User: The target is a Pseudomonadota protein of the group "ribulose-5-phosphate 4-epimerase and related epimerases and aldolases", possibly just one domain.

Target sequence: MTENQLREQVCELAKSMFDRGLTGGSSGNISARTEDGGLLVSPTGSCFGALDPANLSRFDVAGQQIDGHKPTKEMNLHQAFYDTRSTAGAVVQL

Starting minibinder: GGHMNIVLDIPPDNAEIAVRAKSKKAAEKVKKELSKKLDNPIRVAEDEKLKHPEVVIEASNEEDKMLRALTKVYNLVKKLRKKYPEDFPPNQ

Predicted structure:
């Protein structure tokens, strides 16, 4: 799976959650692990119904942001989940 | 956002829906209440790196099945938060 395909899948999953009423306004945040061990993270203030694949916050394996908008304020929570769940590929907070 | 967290493994063999609770005692009560309505495996989990204990519901990672399970858990937790607000972390 290419990174662009993963960006699209993250946004499509978020849209599905929004359409089901699981998020509203700017509530909710999502992240996914990239193949190289980095992360894609939903931007601060973003809406699950309107995520833009190009705007996702991209972090490298060293934890440095290398692309995208400012990440969700909940970034530390996402990192804690990945630190405690070695097999986690994605984390969603509602 | 501190109502409910979901952990997805991509490409994983399963999905976990984690519900944050105020304490271990609260988590055990929430697990008991959810078990009345759900057939999914449910466990209480704690980790020093996590601020709150979690009630973890195992689900399929097939998207449609996962989202249906998530919606059911969401609605049950919404009712439990109204009935037992003391068992859940305050909203952030």
């Amino acid at each position: 799976m290419t990174e662009n395909q993963l960006r699209e899948q993250v946004c499509e999953l978020a849209k599905s959650m929004f359409d089901r009423g699981l998020t509203g306004g700017s509530s909710g945040n999502i992240s996914a692990r990239t193949e190289d061990g980095g992360l894609l993270v939903s931007p601060t203030g973003s809406c699950f119904g309107a995520l833009d694949p190009a705007n996702l916050s991209r972090f490298d394996v060293a934890g440095q942001q290398i692309d995208g908008h400012k990440p969700t304020k909940e970034m530390n929570l996402h990192q804690a989940f990945y630190d405690t769940r070695s097999t986690a590929g994605a984390v969603v907070q509602l | 956002g501190g109502h409910m967290n979901i952990v997805l493994d991509i490409p994983p063999d399963n999905a976990e829906i984690a519900v944050r609770a105020k304490s271990k005692k609260a988590a055990e009560k929430v697990k008991k209440e959810l078990s009345k309505k759900l057939d999914n495996p449910i466990r209480v989990a704690e980790d020093e790196k996590l601020k709150h204990p979690e009630v973890v519901i195992e689900a399929s990672n097939e998207e449609d099945k996962m989202l249906r399970a998530l919606t059911k858990v969401y609605n049950l937790v919404k009712k439990l938060r109204k009935k037992y607000p003391e068992d859940f972390p305050p909203n952030q």

Model: Every structure and every effect on binding described here comes from computation, not from measurement.

User: The first mutant makes the binder substitutions D47->V, E63->F and L67->Q. On the target, D47 touches T84, E63 touches L13 and hydrogen-bonds to S16, and L67 lies against L13, M17 and R20. What happens?

Model: The predicted loss is large, so the starting design remains the incumbent. V47 still meets target T84, and F63 rests on L13 and S16. Q67 hydrogen-bonds to S16 and keeps R20, but leaves L13 and M17. Losing that hydrophobic contact may matter, though the three substitutions cannot be separated.

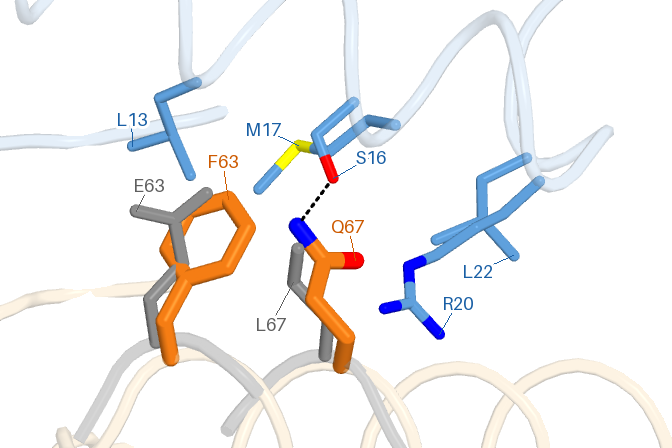
L67->Q and E63->F near target L13, S16, M17, R20 and L22, with old side chains gray, new ones orange and target residues blue. Dashes in these pictures mark polar contacts in a single prediction; the discussion ignores those that don't recur across predictions.

User: What about E16->P? This strand glutamate forms a salt bridge with target R85.

Model: Computed binding goes down sharply. P16 has no lasting target contact, and binder M4 stops packing against target L94. Proline removes the charge and also lacks the backbone NH used in strand pairing, so the fold may suffer too.

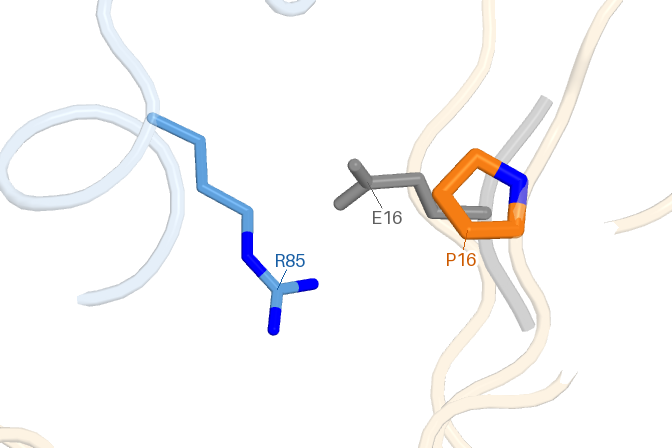
E16->P beside target R85.

User: And M66->W, where the methionine in the binder's second helix only grazes target L13?

Model: It is predicted to destabilize the complex. W66 reaches target L13 and M17, but binder L67 loses L13. The bulky ring probably displaces a neighbor that already fits.

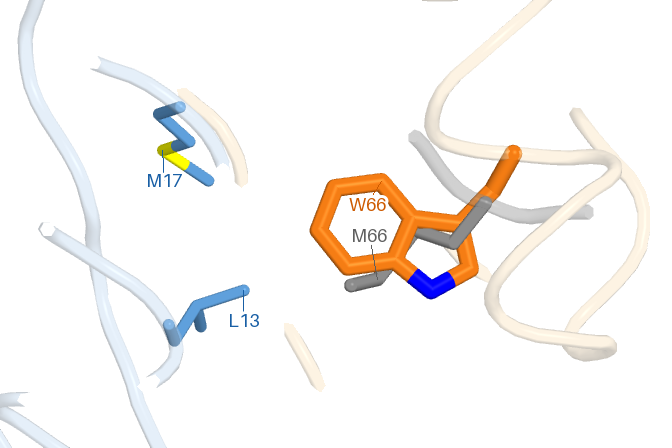
M66->W with target L13 and M17.

User: Suppose D64->L comes with L67->D. D64 pairs with the charge of target R20, and L67 covers target L13, M17 and R20.

Model: That gives a predicted loss. L64 makes no persistent contact, while D67 takes over the salt bridge to target R20 but abandons L13 and M17. Binder L70 also loses target L94. A relocated charge pair seems a poor trade for hydrophobic packing.

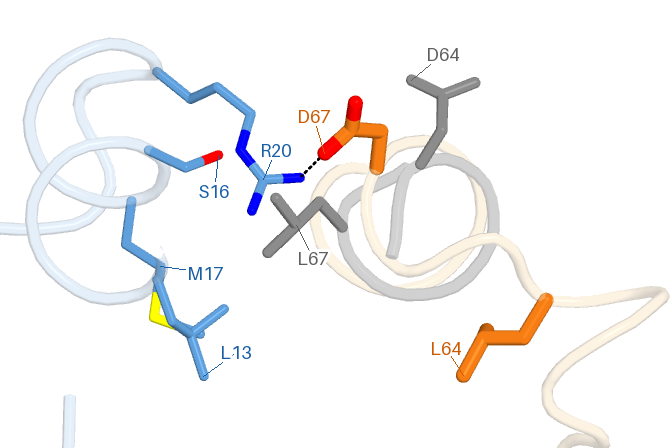
L67->D and D64->L near target L13, S16, M17 and R20.

User: How do I6->M and L67->I fare? I6 packs and pairs its backbone with target V92, and L67 sits on target L13, M17 and R20.

Model: Computed binding falls steeply. M6 retains the V92 contacts, but I67 misses target M17, and binder D64 loses its salt bridge. Every replacement at 67 so far gives up M17, suggesting that leucine's shape matters, although none comes alone.

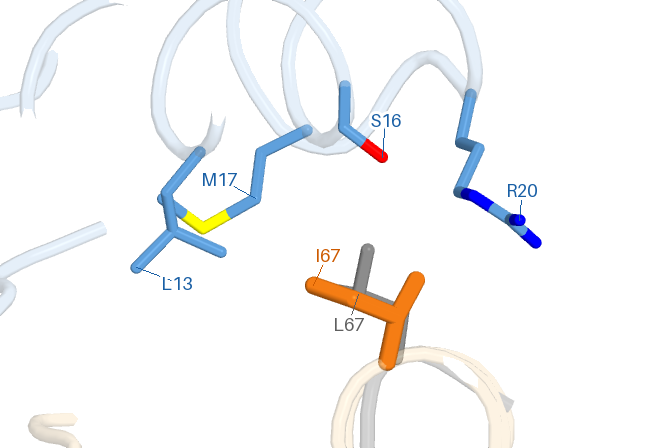
L67->I among target L13, S16, M17 and R20.

User: What does Y74->L do? The tyrosine rests against target L22.

Model: Computed binding goes down. L74 hardly reaches target L22, while binder M4 loses target L94 and binder L67 loses L13. Leucine is probably too short to replace the ring.

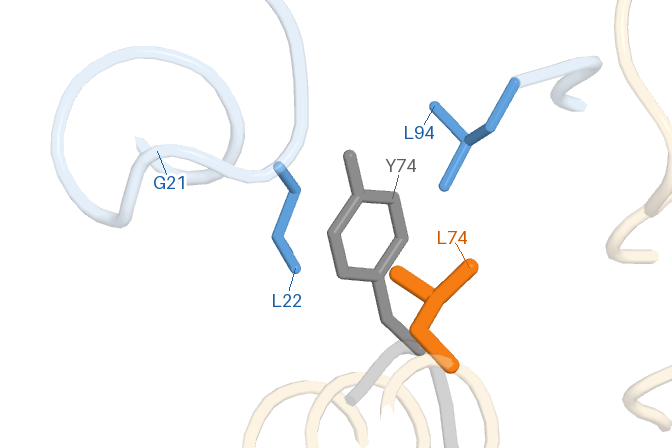
Y74->L near target G21, L22 and L94.

User: Consider N5->G, D47->Y and A59->V. N5 contacts target F81 and Q93, D47 contacts target T84, and A59 has no steady partner.

Model: Predicted binding is essentially unchanged, and the incumbent stays. G5 only brushes the target, Y47 spans target T84 and R85, and V59 remains uninvolved. Binder K49 trades target T84 for a salt bridge with D83. Gains and losses may cancel.

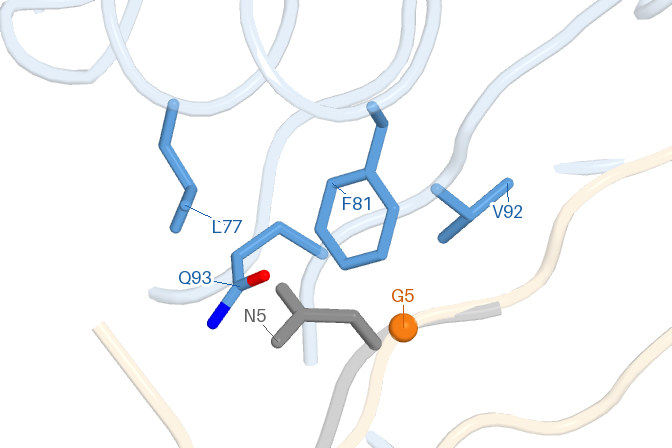
N5->G near target L77, F81, V92 and Q93.

User: What of E16->Q, K49->A and T71->V? On the target, E16 bridges to R85, K49 touches T84 and T71 touches L22.

Model: There is no appreciable predicted change, so none is kept. Q16 hydrogen-bonds to target R85, A49 meets A80, and V71 touches R20 as well as L22. A neutral polar residue appears tolerable at 16 in this combination, hinting that proline's cost goes beyond the lost charge.

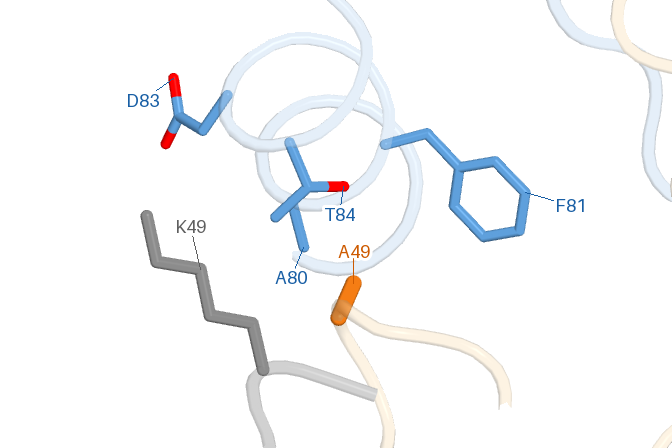
K49->A near target A80, F81, D83 and T84.

User: Take N5->E, P11->G and K49->I. N5 lies on target F81 and Q93, P11 has no stable contact, and K49 lies on target T84.

Model: This is a predicted gain, and the mutant becomes the incumbent. I49 packs against target A80 and F81, and binder L50 adds target L77. E5 and G11 touch the target only lightly, and binder M4 loses target L94. Isoleucine plausibly suits this nonpolar helix face, but the credit belongs to the trio.

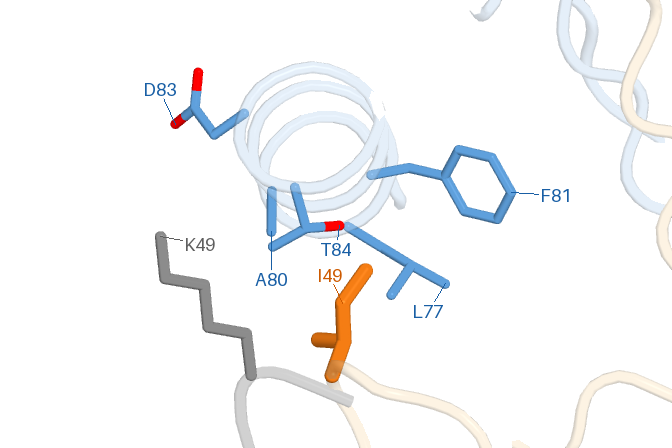
K49->I near target L77, A80, F81, D83 and T84.

User: From there, what do E63->P and L70->R do? E63 touches target L13, and L70 nestles against target M17, L22 and L94.

Model: They bring a large predicted loss, with no reliable bound arrangement from which to read contacts. Proline could disturb the helix, and arginine would put a charge into a hydrophobic patch. Either might be responsible.

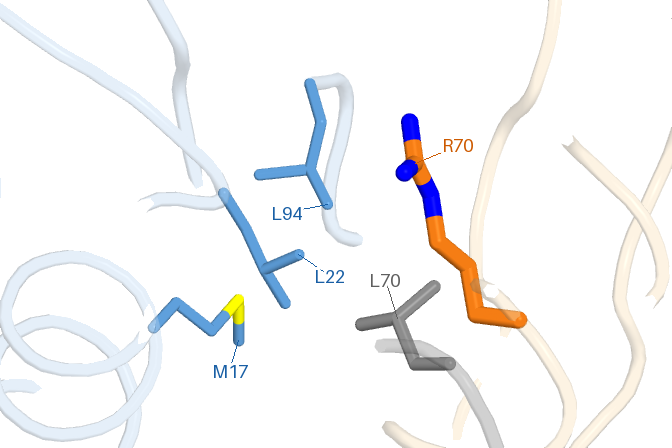
L70->R with target M17, L22 and L94.

User: And M4->Q with L70->W? M4 now has no regular target contact, while L70 meets target M17, L22 and L94.

Model: The pair is predicted to destabilize the complex severely. Q4 touches target Q93, and W70 keeps the same partners as leucine. The contacts do not explain the loss, though tryptophan may be too bulky here.

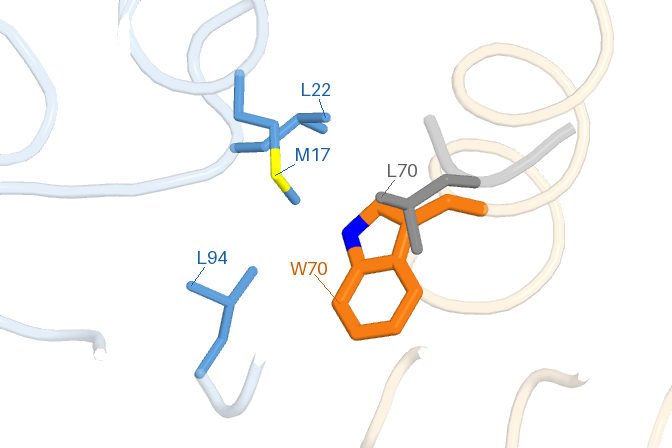
L70->W against target M17, L22 and L94.

User: What happens with D9->F? In the incumbent, this first-strand aspartate forms a salt bridge with target R85.

Model: Computed binding goes up, and F9 is carried forward. The ring packs against target F81, R85 and V91, while binder E54 picks up a salt bridge to R85. Binder I49 moves from target F81 to T84. This lone substitution suggests that the site favors an aromatic group, with a nearby acid serving the arginine.

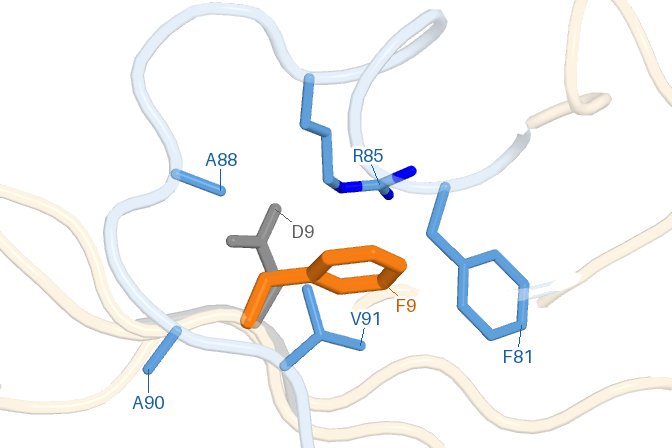
D9->F near target F81, R85, A88, A90 and V91.

User: How about L8->F, D47->N and I49->F? L8 now packs and pairs its backbone with target V92, as I6 does in the starting design. D47 skims target R85, and I49 touches target T84.

Model: The result is a predicted loss. F8 keeps target V92 and adds M17, N47 grazes F81, and F49 shifts to A80. The larger rings may fit less well, but the contacts single out no cause.

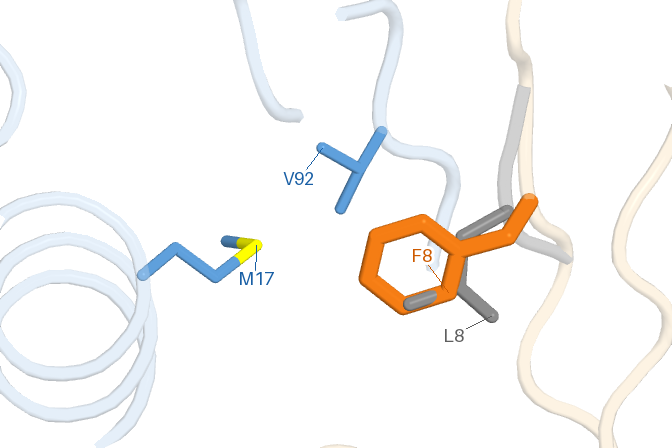
L8->F with target M17 and V92.

User: What follows from I6->L, V7->P and I10->A? I6 makes a backbone hydrogen bond to target L94, and V7 packs against target F81. I10 pairs with the backbone of target G89 and A90 and packs against A90.

Model: Computed binding drops greatly, and the binder docks differently. L6 has no consistent contact, P7 brushes target M1 and Q9, and A10 brushes target R33 and G89. Their backbone pairing with the target is gone, perhaps because proline distorts the strand, though the other substitutions may contribute.

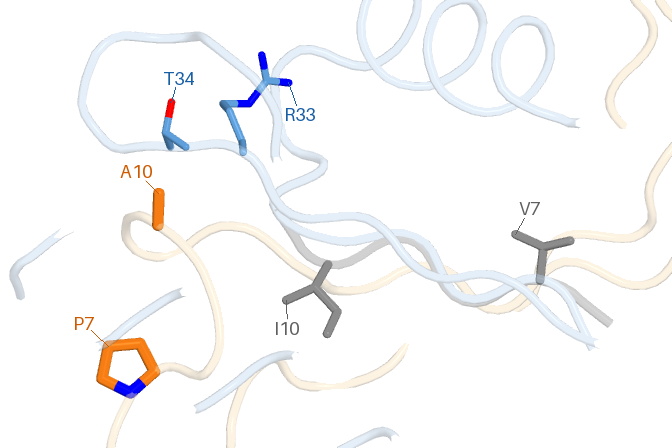
I10->A and V7->P with target R33 and T34, the old binder laid onto the new pose.

User: And V7->F with V56->R? V7 sits on target F81, and V56 has no steady target contact.

Model: Predicted binding holds about level, so the incumbent stands. F7 reaches target L77, F81 and Q93, but R56 comes close to the likewise positive target R85. Repulsion may offset the extra packing, or both effects may be small.

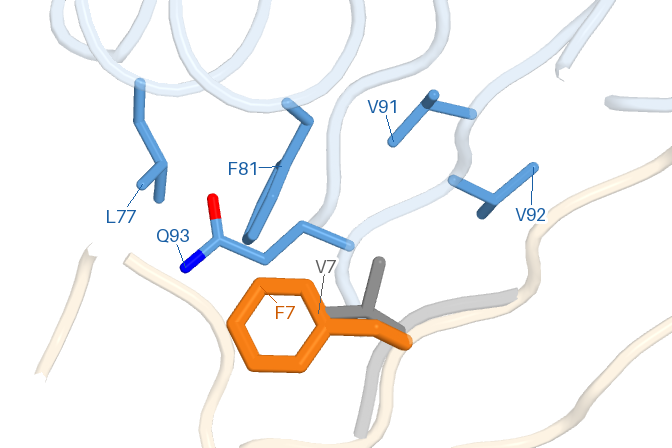
V7->F near target L77, F81, V91, V92 and Q93.

User: What does D64->E do? The aspartate now makes only glancing contact with target R20.

Model: It makes no real difference to computed binding and is not retained. E64 finds no lasting partner, although binder I49 gains target F81 and binder L70 gains target M17. Extra length alone apparently does not secure a salt bridge.

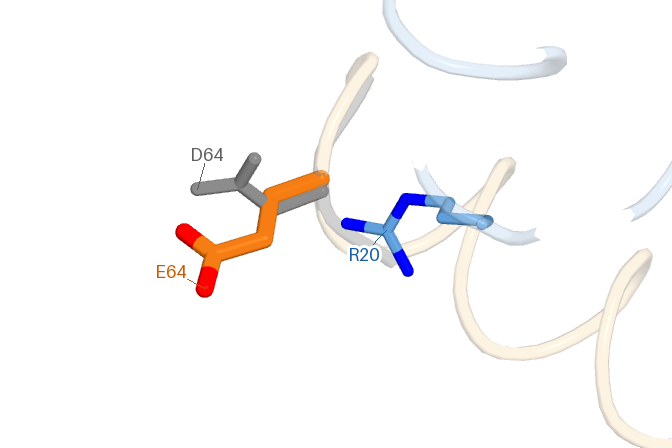
D64->E beside target R20.

User: What about D47->Y together with D64->E? D47 just skims target R85, and D64 just skims target R20.

Model: The pair is predicted to stabilize the complex and becomes the incumbent. Y47 lies against target T84 and R85, and E64 now forms a salt bridge with target R20. Binder L50 adds target T84, and binder L70 adds M17. Since D64->E alone is neutral, adding tyrosine appears to make the difference. It may need this setting, as the earlier mutant containing Y47 shows no predicted gain.

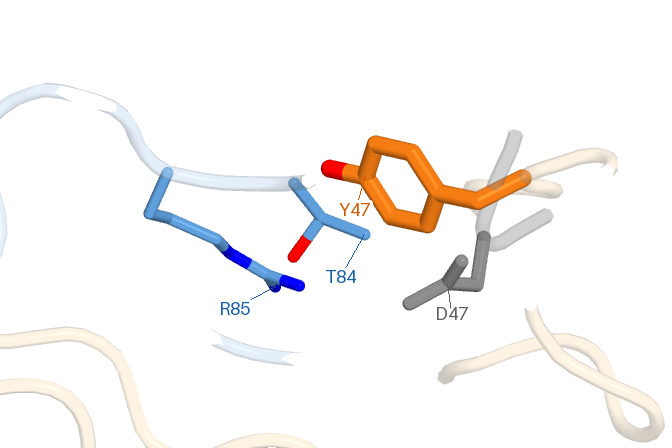
D47->Y with target T84 and R85.

User: Which design is best overall?

Model: That one, which carries N5->E, D9->F, P11->G, D47->Y, K49->I and D64->E. It shows a large predicted gain over the start, and its interface is modelled with confidence.

Final sequence: GGHMEIVLFIGPDNAEIAVRAKSKKAAEKVKKELSKKLDNPIRVAEYEILKHPEVVIEASNEEEKMLRALTKVYNLVKKLRKKYPEDFPPNQ

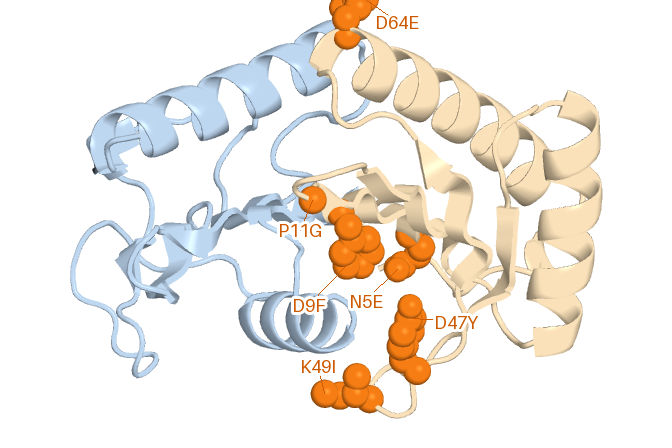
The whole final complex, with the target pale blue, the binder pale orange and side chains that differ from the start as orange spheres.

User: What does this target want from a binder?

Model: The predictions favor an unbroken strand that pairs with the target's backbone at G89, A90, V92 and L94, with aliphatic side chains at binder positions 6, 8 and 10.

Around target A80, F81, T84 and R85, they favor nonpolar and aromatic cover. F9 has the clearest support, while Y47 and I49 belong to combinations with predicted gains, and L50 packs alongside them. Binder acids E16 and E54 pair with target R85, and E64 with target R20.

Against target L13, M17 and L22, they favor a helix presenting leucines at 67 and 70 and a long aromatic side chain at 74. They argue against proline in the binder's strands or contacting helix, against polar or charged replacements for those leucines, and against tryptophan at 66 or 70, though much of that evidence comes from combined substitutions.